The surface this antibody Fv covers is mostly one helical face of an XRE family transcriptional regulator from Bradyrhizobium canariense, along with some neighbouring loops. Nothing here has been measured: every structure and every effect on binding is a prediction.

Target: MMSTKKKLPANRLPNADEYQLKAALIVQLKRLMAEREVTQTEAAKLVGVKQPKISKLLQGQFKLVSVEKLLRMLAAFDQDVEIKIKPHRKRGEGGRITFIRA

Starting Fv: VH: EVQLVQSGAEVKKPGESLKISCKGSGYRFTNYAIGWVRQMPGKGLEWMGIINPADSDTRYSPSFQGQVTISADKSISTAYLQWSSLKASDTAMYYCARFNHNIDAFDFWGQGTLVTVSS VL: DIVMTQSPDSLAVSLGERATINCKSSQSLFDRDFFINLLAWYQQKPGQPPKLLIYWASYRFSGVPDRFSGSGSGTDFTLTISSLQAEDVAVYYCQQSYELPWTFGQGTKVEIK

The two are predicted to dock like this:
Amino acid sequence: MMSTKKKLPANRLPNADEYQLKAALIVQLKRLMAEREVTQTEAAKLVGVKQPKISKLLQGQFKLVSVEKLLRMLAAFDQDVEIKIKPHRKRGEGGRITFIRA
Amino acid sequence: EVQLVQSGAEVKKPGESLKISCKGSGYRFTNYAIGWVRQMPGKGLEWMGIINPADSDTRYSPSFQGQVTISADKSISTAYLQWSSLKASDTAMYYCARFNHNIDAFDFWGQGTLVTVSS
Amino acid sequence: DIVMTQSPDSLAVSLGERATINCKSSQSLFDRDFFINLLAWYQQKPGQPPKLLIYWASYRFSGVPDRFSGSGSGTDFTLTISSLQAEDVAVYYCQQSYELPWTFGQGTKVEIK
């Protein structure tokens, strides 16, 4: 895919933390596919979905995929996923959901 | 394992035609685009254009549009760069490189083809 | 077209010391779909083709030593070699893949002092 990209600001979307988490998980999938020379067809087989679904995720169309599904896809690529929960600094503000690359 | 092997150095005169090649091996050729990069003697890297071998979708830098033709023959896993009429200013090293869309970068490069155009 | 400007054009660094190369783009390279910057760093040793070091501004490509790191976002990017080795003598290029035509910086030559 050889495309020019200019993007709308994402800061006006509902559930910005969830969207950013999904994007970060897919970024890891892209990295793993590149490092391991895995095609979209091979990735689809490994994670148990049809190839067009993988293609859409990698092109930025991932609003409807669940975080659980993405975590399972990473696990299928032999990744361990650890979740760390810590108190938010200020009570009553609500916490943040973020991805931190190891 | 992934290799891009380019055709050998060329010495040509102005006005002559030339087609140089880049053969990919160790991967599925049609799964990755092939870009061409010029490096004039003592100078930096210039992106010339890129081709998707699966469907022959080809894009050129405006600086090279109409000056060269980029093509591919997927049946032999080979991309090409060609000139219909070489100029002395085409003297340069020409690299092919594989573009990996998953990481948005040129992850493997050919060894280069030196093209010398002189009277 | 996005202009990529590197600084300095050359630098000399003692073995084991830190080398820092800057790259500035004329437009933001930030991809809002994936929250990554579409910038790569390449190393070209004398007489050799370029080699990928860093993609997405800060991700090290497979096989690249840990002393190489990338940072920055938007329009300002940095390649750092934490402890320069003799084999790191090369010209380093940044390159944007945000929009066509893709463009390289002019290169930064790193030498042993």

Numbering runs sequentially along each chain. Antibody residues are marked heavy or light, and their contact partners all belong to the target.

The first design is heavy His101Phe, in CDR-H3, where the histidine makes a backbone hydrogen bond to Lys30. What this mutation does to predicted binding is leave it about as is. Phenylalanine only grazes Lys30, so neither that bond nor the histidine ring seems essential. The starting Fv remains the working design.

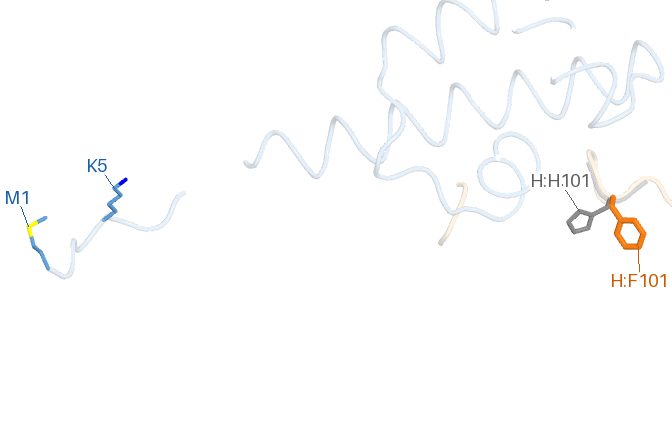
Heavy His101Phe with target Met1 and Lys5, coloured as in all close-ups: old side chain gray, new one orange, target residues blue. Each close-up shows one of several predicted models, with close polar atoms joined by dashes; the text follows the consensus of the predictions, so the two can differ.

Light Phe34Gly removes a CDR-L1 ring that nestles among Ala23, Ile26, Val27, Leu58, Gln59, Gly60 and Phe62. Introduced into this binder, it is a major setback for predicted binding. No reliable pose emerges. The ring probably anchors the loop in this largely hydrophobic patch, and glycine both vacates the patch and loosens the backbone.

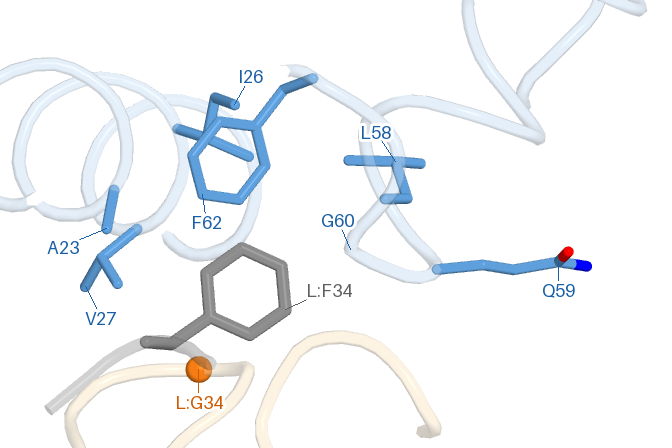
Light Phe34Gly, laid onto the earlier pose, with target Ala23, Ile26, Val27, Leu58 and Phe62.

Light Tyr55Arg changes a framework tyrosine that just brushes Arg31 and Glu35. This variant's predicted affinity sinks far below that of the working design. Its placement on the target is uncertain, and such faint contacts hardly explain the loss. Perhaps a positive charge is unwelcome near Arg31, or the tyrosine props up nearby loops.

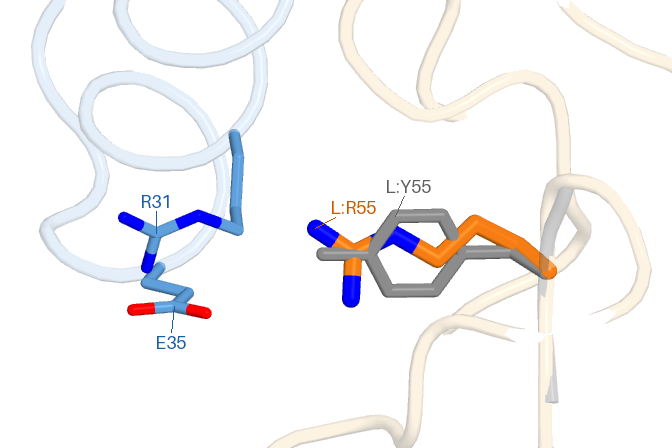
Light Tyr55Arg, superimposed on the earlier pose, with target Arg31 and Glu35.

With light Phe35Ala, the residue being evaluated is a CDR-L1 phenylalanine lying against Tyr19, Gln20 and Ala23. The resulting Fv is predicted to be a much looser binder than the working design. It finds no dependable pose, likely because a methyl group cannot cover the stretch of helix that the ring did.

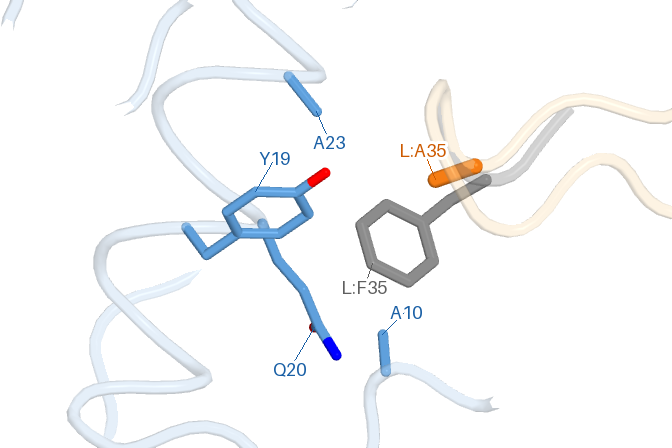
Light Phe35Ala, laid onto the earlier pose, with target Tyr19, Gln20 and Ala23.

Light Asp33Thr, in the same loop, replaces an aspartate that rests against Lys7 and forms a salt bridge with it. What this does to predicted binding is strengthen it greatly, and it becomes the working design. Threonine lightly touches Ala23, Gly60 and Phe62, while light Phe34 loses contact with Gln59. The contacts say little about so large a gain. An exposed salt bridge is often worth little, and an uncharged, branched residue may sit better beside the hydrophobic patch.

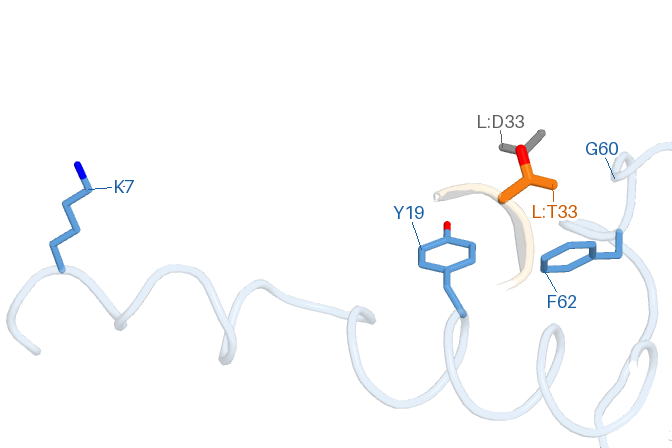
Light Asp33Thr with target Lys7, Tyr19, Gly60 and Phe62.

Light Ser58Val alters a CDR-L2 serine that hydrogen-bonds to Arg101, through both backbone and side-chain interactions. In this binder, the mutation is a predicted setback. Valine merely leans on Arg101, and heavy His101 and Asn102 lose their backbone bonds to Lys30. New contacts elsewhere, including a hydrogen bond from light Tyr55 to Arg31, do not compensate. The arginine seems to want a polar partner.

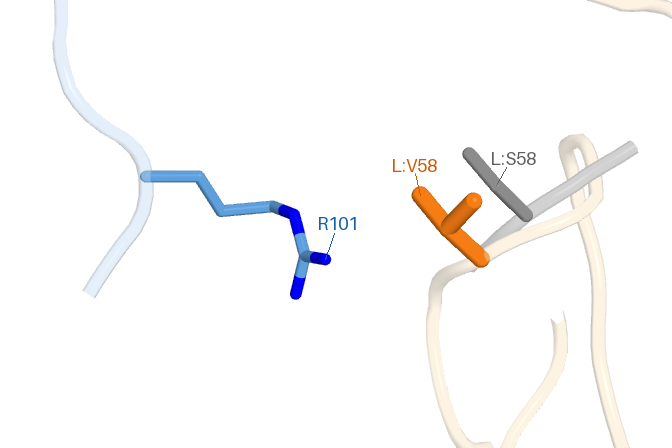
Light Ser58Val with target Arg101.

Heavy Asn102Asp puts a charge on a CDR-H3 residue that lies along Lys30 and makes a backbone hydrogen bond to it. The variant's computed affinity falls far below the working design's. The backbone bond survives, but the packing goes and no salt bridge appears. With Met33, Ala34 and Leu58 nearby, the carboxylate probably sheds water for little return.

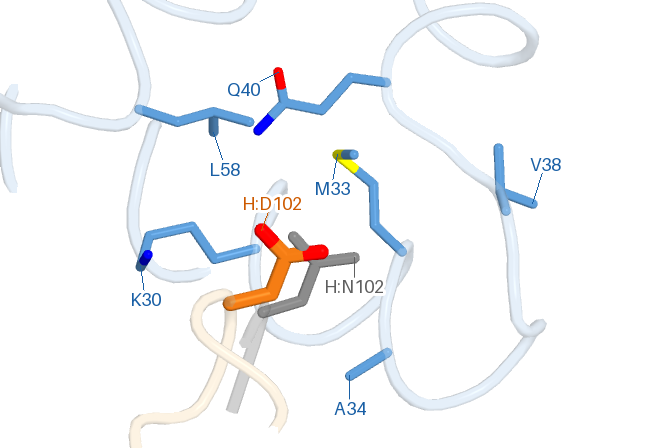
Heavy Asn102Asp with target Lys30, Met33, Ala34 and Leu58.

Next is heavy Tyr27His, at a CDR-H1 position that only skims Glu37. The resulting Fv is expected to bind about as tightly as the working design, which stays unchanged. Histidine skims Glu37 too, suggesting that either ring will do at this edge of the interface.

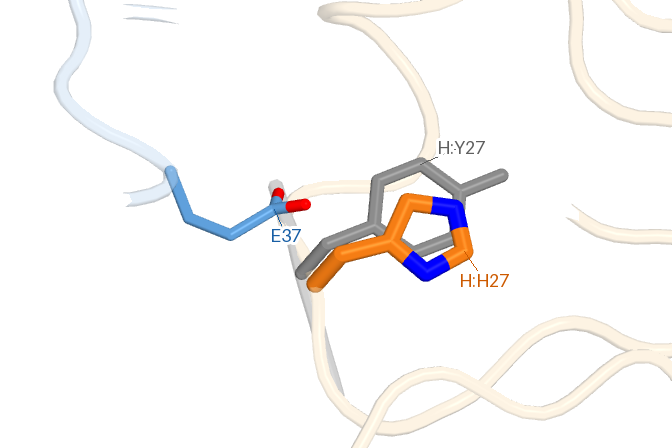
Heavy Tyr27His with target Glu37.

Heavy Asn100Glu replaces a CDR-H3 asparagine in faint contact with Ala34. Its predicted effect on binding is to weaken it. Glutamate packs against Ala34, and heavy Asp107 is no longer close to the like-charged Glu37, but heavy His101 and Asn102 lose their backbone bonds to Lys30. The longer side chain may be nudging the loop out of position.

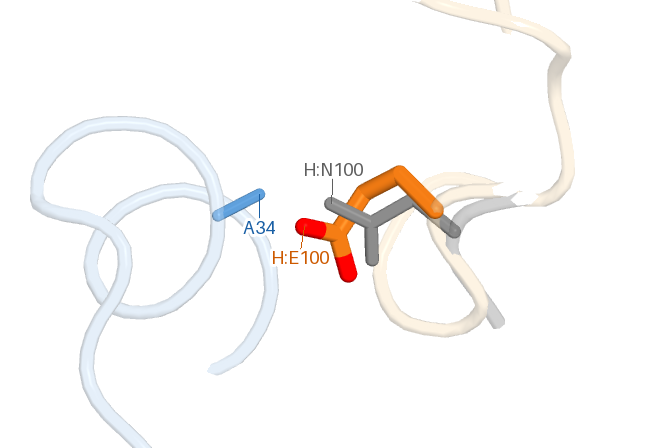
Heavy Asn100Glu with target Ala34.

Light Thr33Ala trims the threonine that grazes Ala23, Gly60 and Phe62. Introduced here, it is a large setback for modelled binding, so threonine stays. Alanine makes a backbone hydrogen bond to Tyr19, and light Phe34 regains Gln59, neither of which explains the drop. Simply removing the original charge is apparently not enough; threonine's branched shape or hydroxyl may help set the loop's conformation.

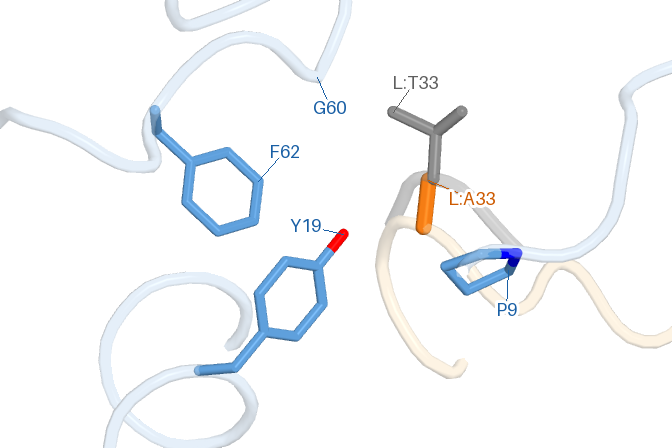
Light Thr33Ala with target Pro9, Tyr19, Gly60 and Phe62.

Light Ser58Asp revisits the serine hydrogen-bonded to Arg101. This variant's predicted affinity rises above that of the working design, and the mutation is carried forward. Aspartate keeps the backbone bond and forms a salt bridge with Arg101, while light Tyr59 gains a hydrogen bond to Gln28. Charge pairing would account for the order here: aspartate ahead of serine, and serine ahead of valine.

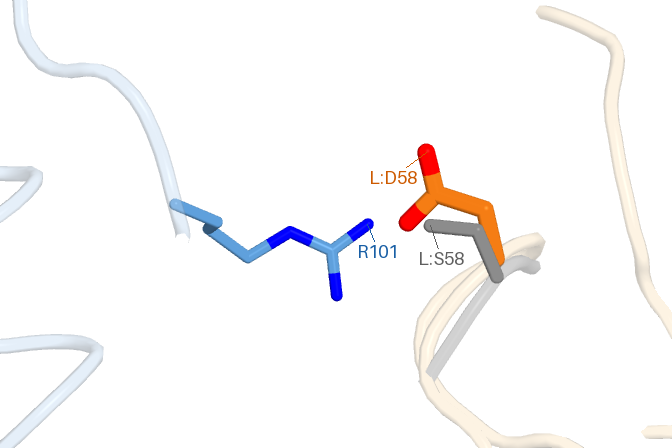
Light Ser58Asp with target Arg101.

Heavy Phe108Gly strips a ring from the base of CDR-H3, where it scarcely reaches Glu37. The result is predicted to be about as tight a binder as the working design, and it is not adopted. Glycine has no lasting contact with the target, so the ring probably adds little to the interface.

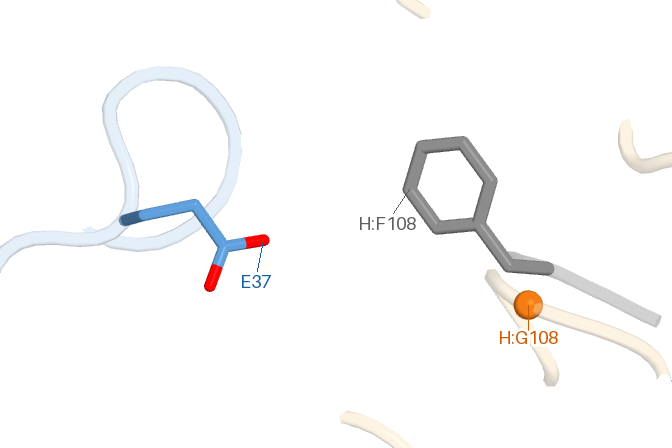
Heavy Phe108Gly with target Glu37.

Heavy Asn102Leu swaps the asparagine lying against Lys30 for a hydrophobic residue of similar size. What it does to predicted binding is strengthen it, and it joins the working design. Leucine makes a backbone hydrogen bond to Lys30 and packs against Lys30, Met33, Ala34 and Leu58, though heavy Ile103 gives up Ala34. The site appears to be greasy, with the lysine's hydrocarbon stem as one wall, which would also explain aspartate's poor showing.

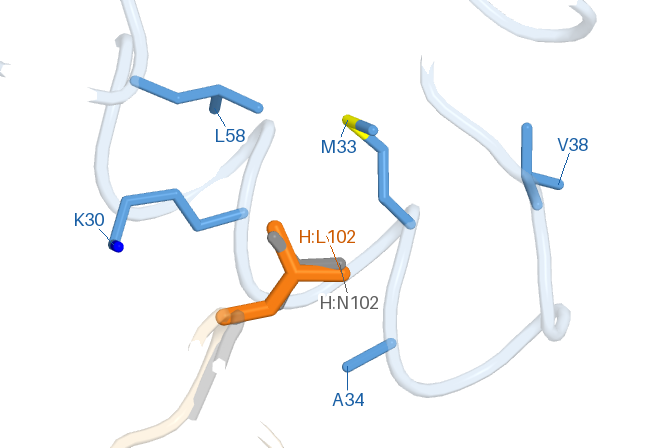
Heavy Asn102Leu with target Lys30, Met33, Ala34 and Leu58.

Heavy Asn100Trp puts a bulky ring in place of the asparagine that brushes Ala34. In this binder, it is a severe setback for predicted binding. Tryptophan packs on Ala34, but the pose shifts, and Glu37 loses its hydrogen bond with heavy Tyr32 and its salt bridge with heavy Arg98. As with glutamate, there seems to be too little room for a larger side chain.

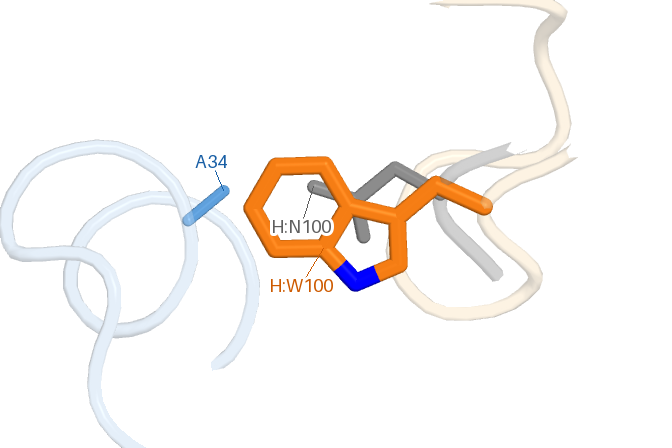
Heavy Asn100Trp with target Ala34.

Light Tyr59Asp replaces a CDR-L2 tyrosine that hydrogen-bonds to Gln28 and lies against Arg31 and Arg101. The variant's expected affinity sinks far below the working design's. The new aspartate forms a salt bridge with Arg101, but light Asp58 loses both its bridge and its backbone bond to that arginine. Light Trp56 picks up Arg31, yet the net effect is probably to relocate a salt bridge while sacrificing the tyrosine's broad contact.

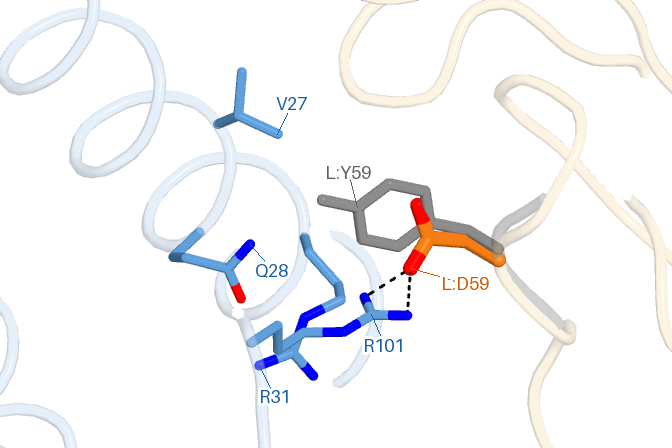
Light Tyr59Asp with target Val27, Gln28, Arg31 and Arg101.

The best design overall combines light Asp33Thr + light Ser58Asp + heavy Asn102Leu. It is predicted to bind far better than the starting Fv, with a confidently modelled interface.

Final Fv: VH: EVQLVQSGAEVKKPGESLKISCKGSGYRFTNYAIGWVRQMPGKGLEWMGIINPADSDTRYSPSFQGQVTISADKSISTAYLQWSSLKASDTAMYYCARFNHLIDAFDFWGQGTLVTVSS VL: DIVMTQSPDSLAVSLGERATINCKSSQSLFDRTFFINLLAWYQQKPGQPPKLLIYWADYRFSGVPDRFSGSGSGTDFTLTISSLQAEDVAVYYCQQSYELPWTFGQGTKVEIK

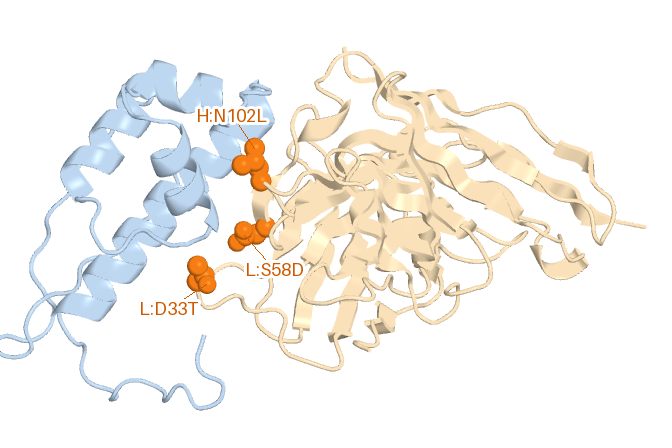
The whole final complex, with the target pale blue, the binder pale orange and the side chains that differ from the start as orange spheres.

For this target, the predictions favor hydrophobic coverage of the helix with polar pairing at the edges. Aromatic rings at light 34 and 35 cover the area around target Tyr19, Ala23, Ile26, Val27 and Phe62, with light Ile36 and Trp56 also meeting Val27. Heavy 102 does best as leucine, against target Lys30, Met33, Ala34 and Leu58. Light 33 prefers threonine to aspartate or alanine, and in the final model makes a backbone bond to target Tyr19. At the edges, target Arg101 is best served by aspartate at light 58 beside tyrosine at light 59, while target Glu37 pairs with heavy Tyr32 and Arg98.

The predictions argue against shrinking the CDR-L1 rings, enlarging heavy Asn100, or putting valine at light 58 or arginine at light 55. They also warn against adding an acid just because a basic residue is close, as at heavy 102 and light 59. Heavy 27, 101 and 108 tolerate the substitutions tried, with no clear predicted gain.